Scientist: The target is the HTH TFE/IIEalpha-type domain of transcription factor E from Haloarcula marismortui: EDPVIQKYLHELVGPKGMPVAAAPPDGEVTDEELAEELGLELNDVRRALFILYENDLATYRRLRDEDSGWLTYLWTFQYEKIP

The starting binder is a nanobody: ELQLVESGGGLVQAGGSLTVSCAASGFTSDFSASGWSRQAPGKERELVAGIDFLGNPYYADTVKGRFTISRDNAKNTLYLQMNSLKPEDTAMYYCAREYLGGYPGSKRSFYWGQGTQVTVSG

A model of the two together, with the target as the first chain:
């Protein structure tokens, strides 16, 4: 939306991460849902989410995944922290 | 191909400590989770501890405060330090690593080791 914010996000996540950063959903979303919806490799989605997390622009909570026996991740974007 | 080899299991008295380790070869993904599950006879395999893809550890309630997971990326090795062991911790301990696939839409899968037996007497 804002060109300054778009440039900031692009500098952070790079061209491969920009689809993840550019259109955050309002609520919680899993990394796997993002990968599917955006047509991206899960590793690329996770790299972008990690960068956003390290910059306090996203946070997550863990849920148990009955099928894998591991956890899945629910993400919330926090762009109100961009100056 | 990713291969996982657990070691360090054995017999220990209740209240004792033990470290199990998992050496990986062929590992290639930087944003994959890893961890430990266990299975006692007649029970389902349960998640014990893991390191999520962000590098943050997590634990099952039954082991929280007693077990510590860590990873040495230079050695490609995952560790589980187990303290204050109880007979109910007796199980086969399996390590696991995620594999994320290399293309859009691929589903994640998991590689498992053969397991290492931990037996707590007393």
């Amino acid at each position: 939306e804002d060109p300054v914010i778009q440039k900031y996000l692009h500098e952070l996540v790079g061209p491969k991460g920009m689809p993840v950063a550019a259109a955050p959903p309002d609520g919680e979303v899993t990394d796997e849902e993002l990968a599917e919806e955006l047509g991206l490799e899960l590793n690329d989605v996770r790299r972008a989410l990690f960068i956003l997390y390290e910059n306090d622009l996203a946070t997550y909570r863990r849920l148990r995944d009955e099928d894998s026996g591991w956890l899945t991740y629910l993400w919330t974007f926090q762009y109100e922290k961009i100056p | 191909e990713l291969q996982l080899v657990e070691s360090g299991g054995g017999l220990v008295q209740a209240g004792g400590s033990l470290t199990v380790s998992c050496a990986a070869s062929g590992f290639t993904s930087d944003f994959s989770a890893s961890g430990w599950s266990r299975q006692a006879p007649g029970k389902e395999r349960e998640l014990v501890a893991g390191i999520d893809f962000l590098g943050n550890p997590y634990y099952a309630d039954t082991v929280k405060g007693r077990f510590t997971i860590s990873r040495d990326n230079a050695k490609n090795t995952l560790y589980l330090q187990m303290n204050s062991l109880k007979p109910e911790d007796t199980a086969m301990y399996y390590c696991a690593r995620e594999y994320l696939g290399g293309y859009p839409g691929s589903k994640r899968s998991f590689y498992w080791g053969q397991g290492t037996q931990v037996t707590v007497s007393g």

How does it sit?

Colleague: All structures and binding outcomes here are computed, not measured. Numbering runs sequentially along each chain, without an antibody scheme. In CDR1, F31 lies against target N43, R46, R47 and F50. In CDR2, F53 and L54 meet an aromatic patch around target W75, while D52 forms a salt bridge with target R62. CDR3 pairs E98 with target R46, and R108 with target E32.

Scientist: What do the binder mutations F31W and L100Y do?

Colleague: The modelled interaction gets weaker. W31 keeps phenylalanine's partners, while Y100 in CDR3 trades packing against target R46 for L42 and hydrogen-bonds to target N43. CDR2 also loses contacts with target Y53 and Y60. Either mutation could be responsible.

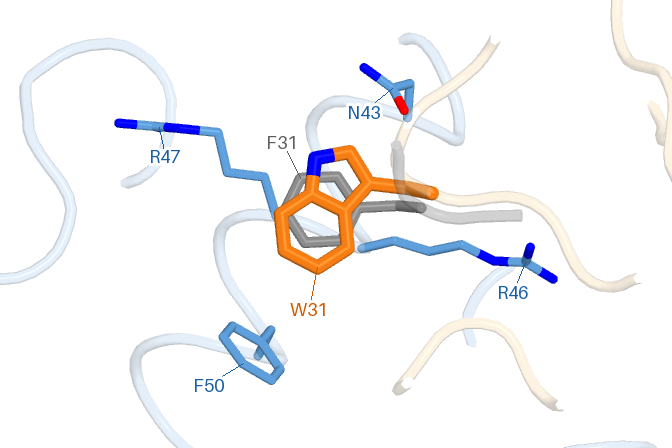
F31W beside target N43, R46, R47 and F50, with the old side chain gray, the new one orange and target residues blue. Dashes in these pictures mark polar contacts in a single prediction; the text counts only contacts that most of the models share.

Scientist: And F53M with L100F?

Colleague: This mutant also underperforms the start in silico. Methionine still reaches target R46, Y73 and W75, though perhaps less snugly than a ring. F100, like tyrosine, leaves target R46, which may mean aromatics fit poorly there.

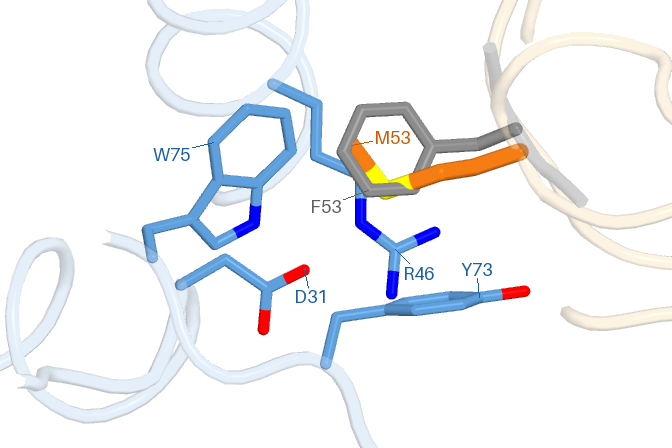
F53M among target R46, Y73 and W75.

Scientist: What about D52I with Y103F in CDR3?

Colleague: It is predicted to bind far worse. Isoleucine cannot reproduce the aspartate's salt bridge to target R62 or hydrogen bond to target Y60. Binder position 103 only grazes the target either way, so D52I is the likelier cause.

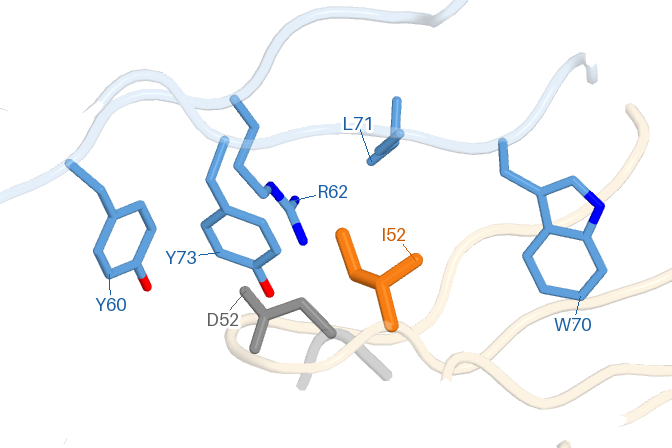
D52I near target Y60, R62 and Y73.

Scientist: Suppose CDR2 takes D52W and F53L.

Colleague: Predicted binding weakens. W52 rests against target Y73 without the aspartate's polar links, and L53 withdraws from target R46, Y73 and W75. Hydrophobic bulk alone seems insufficient here.

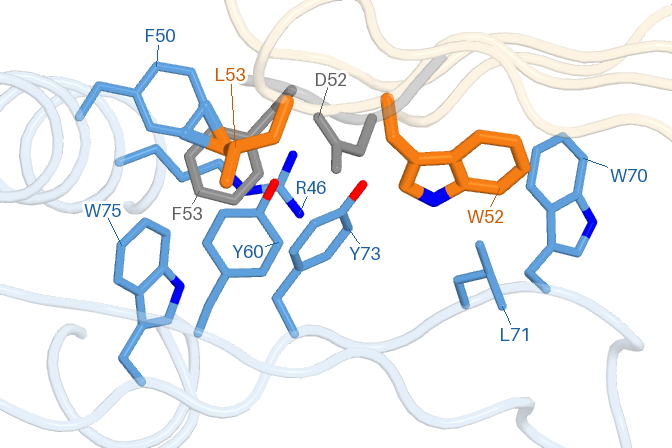
D52W and F53L with target R46, Y60, Y73 and W75.

Scientist: How do L100Y and P104G fare in CDR3?

Colleague: They underperform in silico. Y100 hydrogen-bonds to target R46 instead of packing against it, and glycine gives up proline's packing with target L40 and E41. Neighboring loop residues gain contacts, but CDR2 lets go of target Y53.

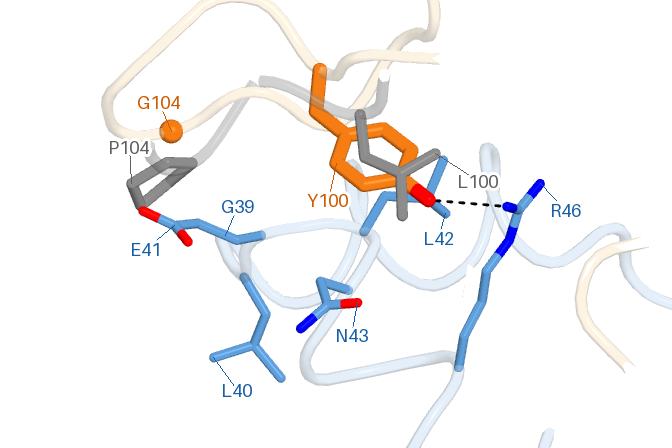
L100Y and P104G alongside target L40, E41, L42, N43 and R46.

Scientist: What of S29F in CDR1 with L100I?

Colleague: The prediction hardly moves, so the start remains the best design so far. F29 finds no lasting partner. I100 keeps target N43 and R46 and adds L42, without a net benefit for the pair.

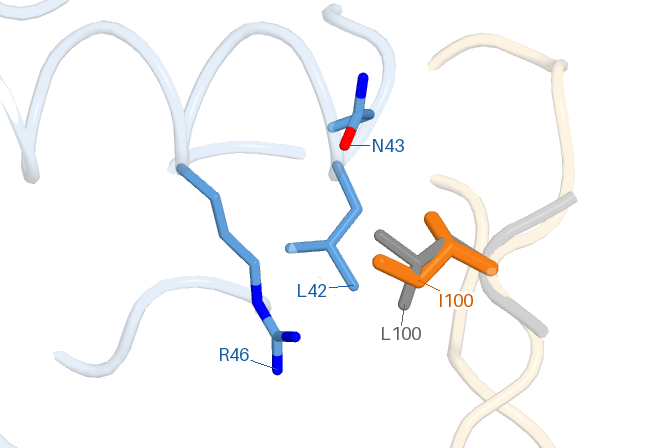
L100I beside target L42, N43 and R46.

Scientist: And Y58F in CDR2 with P104N?

Colleague: The modelled interaction gets stronger, and both carry forward. Without its hydroxyl, the ring keeps target R62 and L71 and adds W70. N104 has no steady partner, but binder G105 now makes a backbone hydrogen bond with target L42, and binder S106 meets target A35. Removing proline may let the loop settle, though neither mutation is isolated.

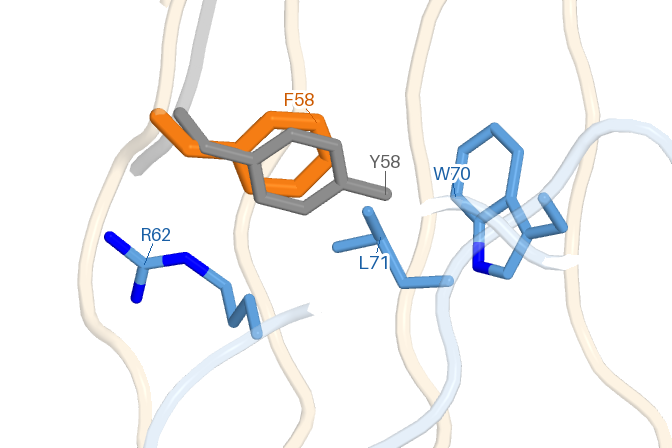
Y58F with target R62, W70 and L71.

Scientist: On that background, what about D52W plus K107N and F110T in CDR3?

Colleague: That is predicted to bind far worse, with no reliable pose from which to read new contacts. The mutations remove salt bridges to target R62 and E36 and a ring lying against target W70, plausibly too many anchors at once.

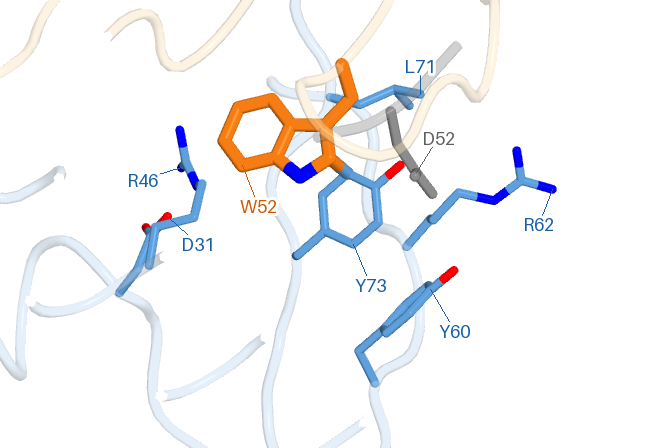
D52W near target Y60, R62 and Y73.

Scientist: What happens with F53R and N56Q in CDR2?

Colleague: Predicted binding drops sharply, and the binder's placement is again uncertain. Arginine might be repelled by target R46, which phenylalanine packs against. The longer glutamine might miss asparagine's hydrogen bonds to target Y53 and Y60.

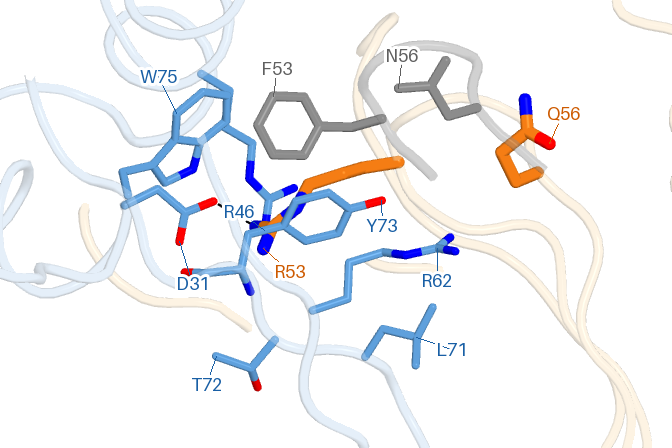
F53R and N56Q with target R46, R62, Y73 and W75.

Scientist: How about S106N, K107R and F110Y, all in CDR3?

Colleague: In silico, it roughly ties the best design so far and isn't kept. N106 adds packing against target E36, but R107 loses lysine's salt bridge to that residue, so the two may cancel. Y110 keeps the same partners as phenylalanine.

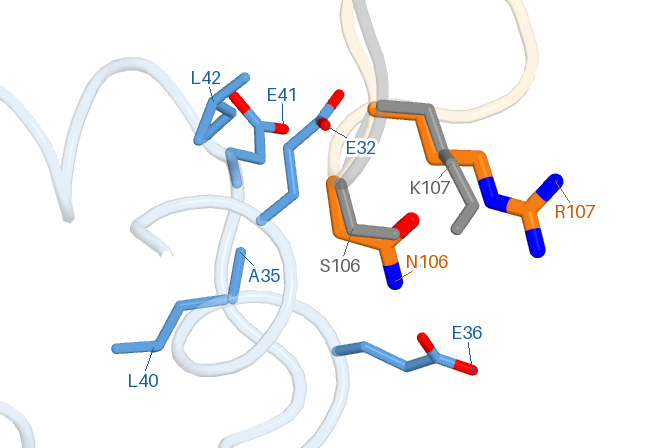
S106N and K107R beside target E32, A35 and E36.

Scientist: And D30Y, F53V and R108H, one in each CDR?

Colleague: The modelled interaction gets much weaker. Y30 loses a backbone hydrogen bond to target N43, the small valine no longer reaches target W75, and histidine lacks arginine's bond to the backbone of target L71. Each loss could contribute.

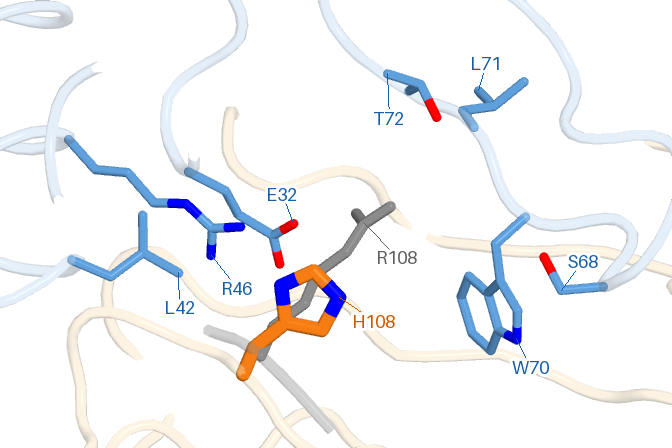
R108H among target E32, L42, R46 and L71.

Scientist: What do F31L and N56G give?

Colleague: A mutant predicted to bind worse. Leucine holds target R46 and R47 but misses F50, losing a contact between rings. Glycine has no side chain to hydrogen-bond with target Y53 and Y60.

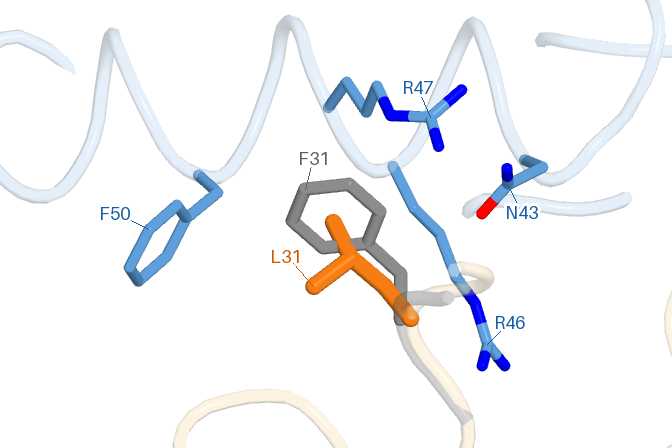
F31L near target R46, R47 and F50.

Scientist: What about A33E in CDR1 with L100I?

Colleague: This outperforms the best design so far in silico and replaces it. Alanine only packs against target W70, whereas glutamate also hydrogen-bonds to target Y73 and the backbone of target L71. I100 stays against target L42 and R46. Since L100I also appears in a neutral mutant, glutamate is the likelier contributor, though that is an inference.

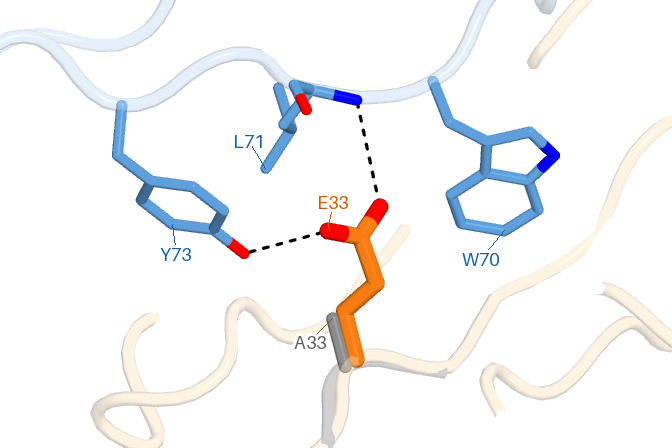
A33E beside target W70, L71 and Y73.

Scientist: From there, how do D30S and F31T fare in CDR1?

Colleague: They are predicted to bind far worse. Binder position 30 has little contact to lose, but threonine gives up the ring's packing across target R46, R47 and F50, and the backbone hydrogen bonds there go too. Binder E33 also loses target L71.

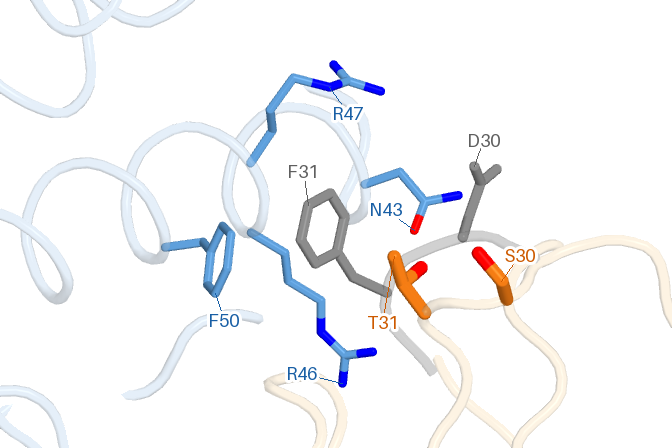
F31T and D30S with target N43, R46, R47 and F50.

Scientist: And E33D, F58I and S106I?

Colleague: The mutant underperforms badly in silico. The shorter aspartate bonds to target W70 and Y73 but misses the L71 backbone, suggesting that reach matters. I58 keeps its partners and I106 gains packing on target A35 and E36, while binder D52 loses packing against target Y60 and R62. The blame can't be divided.

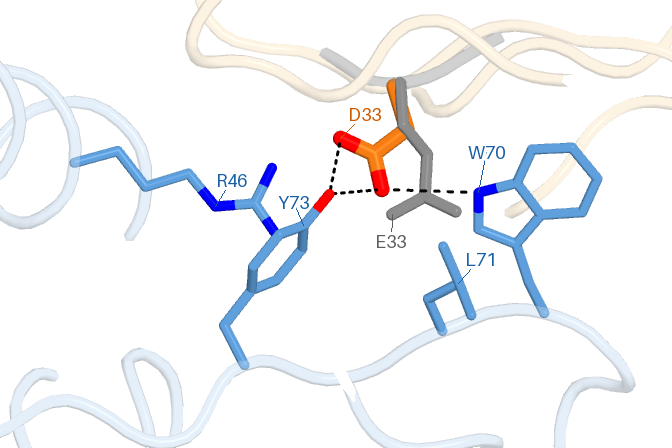
E33D near target W70, L71 and Y73.

Scientist: What does N56Y with Y103G do?

Colleague: Predicted binding is essentially unchanged, so the mutant is set aside. Y56 exchanges asparagine's hydrogen bonds for packing against target Y53. Glycine replaces a ring with no steady partner, and nearby CDR3 bonds shift from target L42 to G39 and L40.

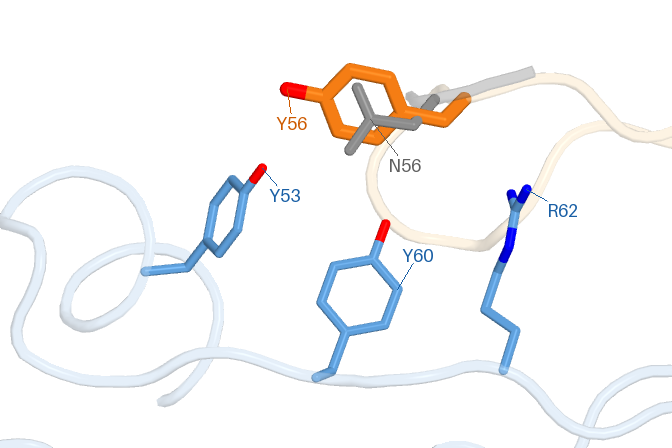
N56Y with target Y53, Y60 and R62.

Scientist: How about F31Y with E98K in CDR3?

Colleague: It comes out about level in silico, and neither is kept. Tyrosine preserves phenylalanine's contacts. Lysine loses the salt bridge to target R46, but binder E33 forms one instead, which may cushion the charge reversal.

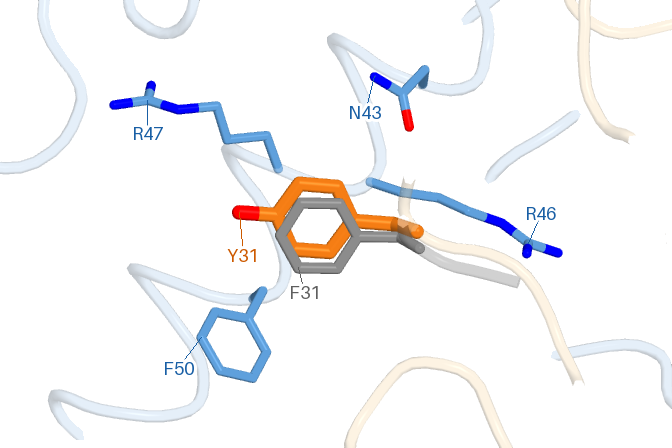
F31Y beside target N43, R46, R47 and F50.

Scientist: And S32E in CDR1 together with N56Y and Y103G?

Colleague: The modelled interaction gets stronger, and all three are kept. Y56 now both packs against and hydrogen-bonds to target Y53, and binder S106 settles on target A35 and E36. The other two mutations are neutral as a pair, so S32E makes the difference in this setting. Its contacts don't explain why: like serine, it only brushes target R46, although charge attraction may help.

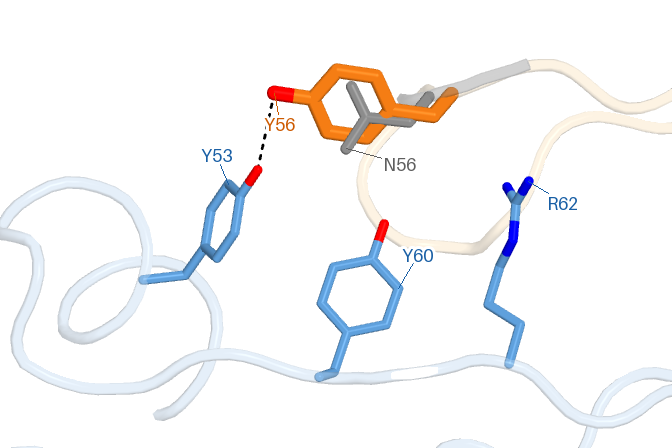
N56Y alongside target Y53, Y60 and R62.

Scientist: What about F53A with F58Y?

Colleague: That is predicted to bind worse. Alanine keeps the backbone hydrogen bond to target Y73 but cannot reach W75. Y58 adds contact with target R64, while binder E33 loses its bond to target Y73.

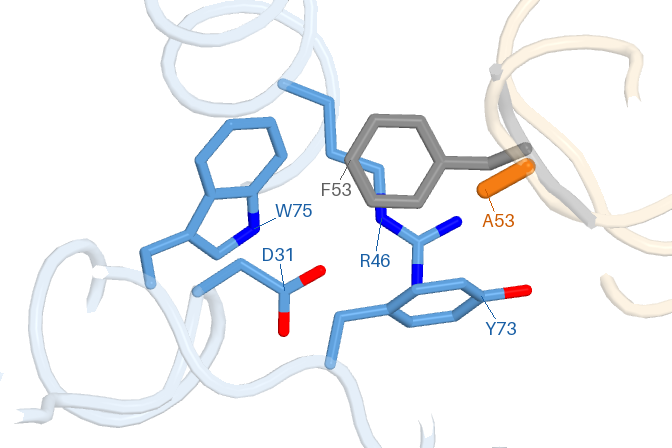
F53A among target R46, Y73 and W75.

Scientist: Which design is best overall?

Colleague: The one carrying S32E, A33E, N56Y, Y58F, L100I, Y103G and P104N. It has a confidently modelled interface and is predicted to bind far better than the start: ELQLVESGGGLVQAGGSLTVSCAASGFTSDFEESGWSRQAPGKERELVAGIDFLGYPFYADTVKGRFTISRDNAKNTLYLQMNSLKPEDTAMYYCAREYIGGGNGSKRSFYWGQGTQVTVSG

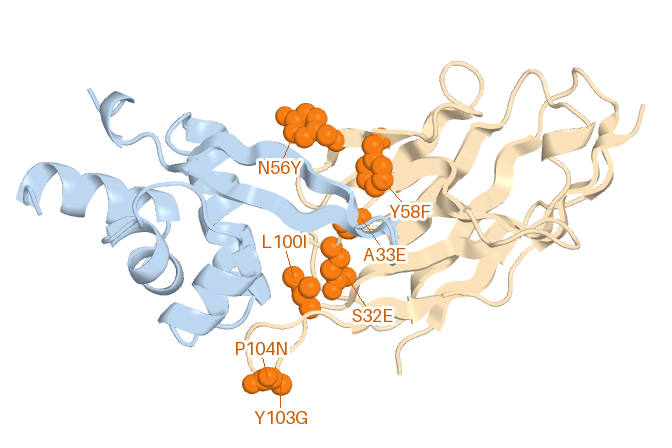
The final complex, with the target pale blue, the binder pale orange and side chains changed from the start as orange spheres.

Scientist: So what does this target want from a binder?

Colleague: The predictions favor aromatic rings at binder positions 31 and 53, both against target R46 and reaching target F50 and W75 respectively, with binder L54 on the same aromatic patch. They also favor well-placed acids: binder D52 for target R62 and Y60, binder E33 for target Y73 and the L71 backbone, and binder E32 near target R46, at least alongside Y56 and G103.

In the favored binder, Y56 meets target Y53, F58 covers target L71, and an aliphatic residue at 100 lies on target L42 and R46. Binder K107 and R108 answer the acidic helix bearing target E36 and E32.

The predictions disfavor hydrophobic replacements for binder D52, losing the ring at 31 or 53, shortening E33, and aromatics at 100. Those mutations all come in combinations, so each warning is an inference.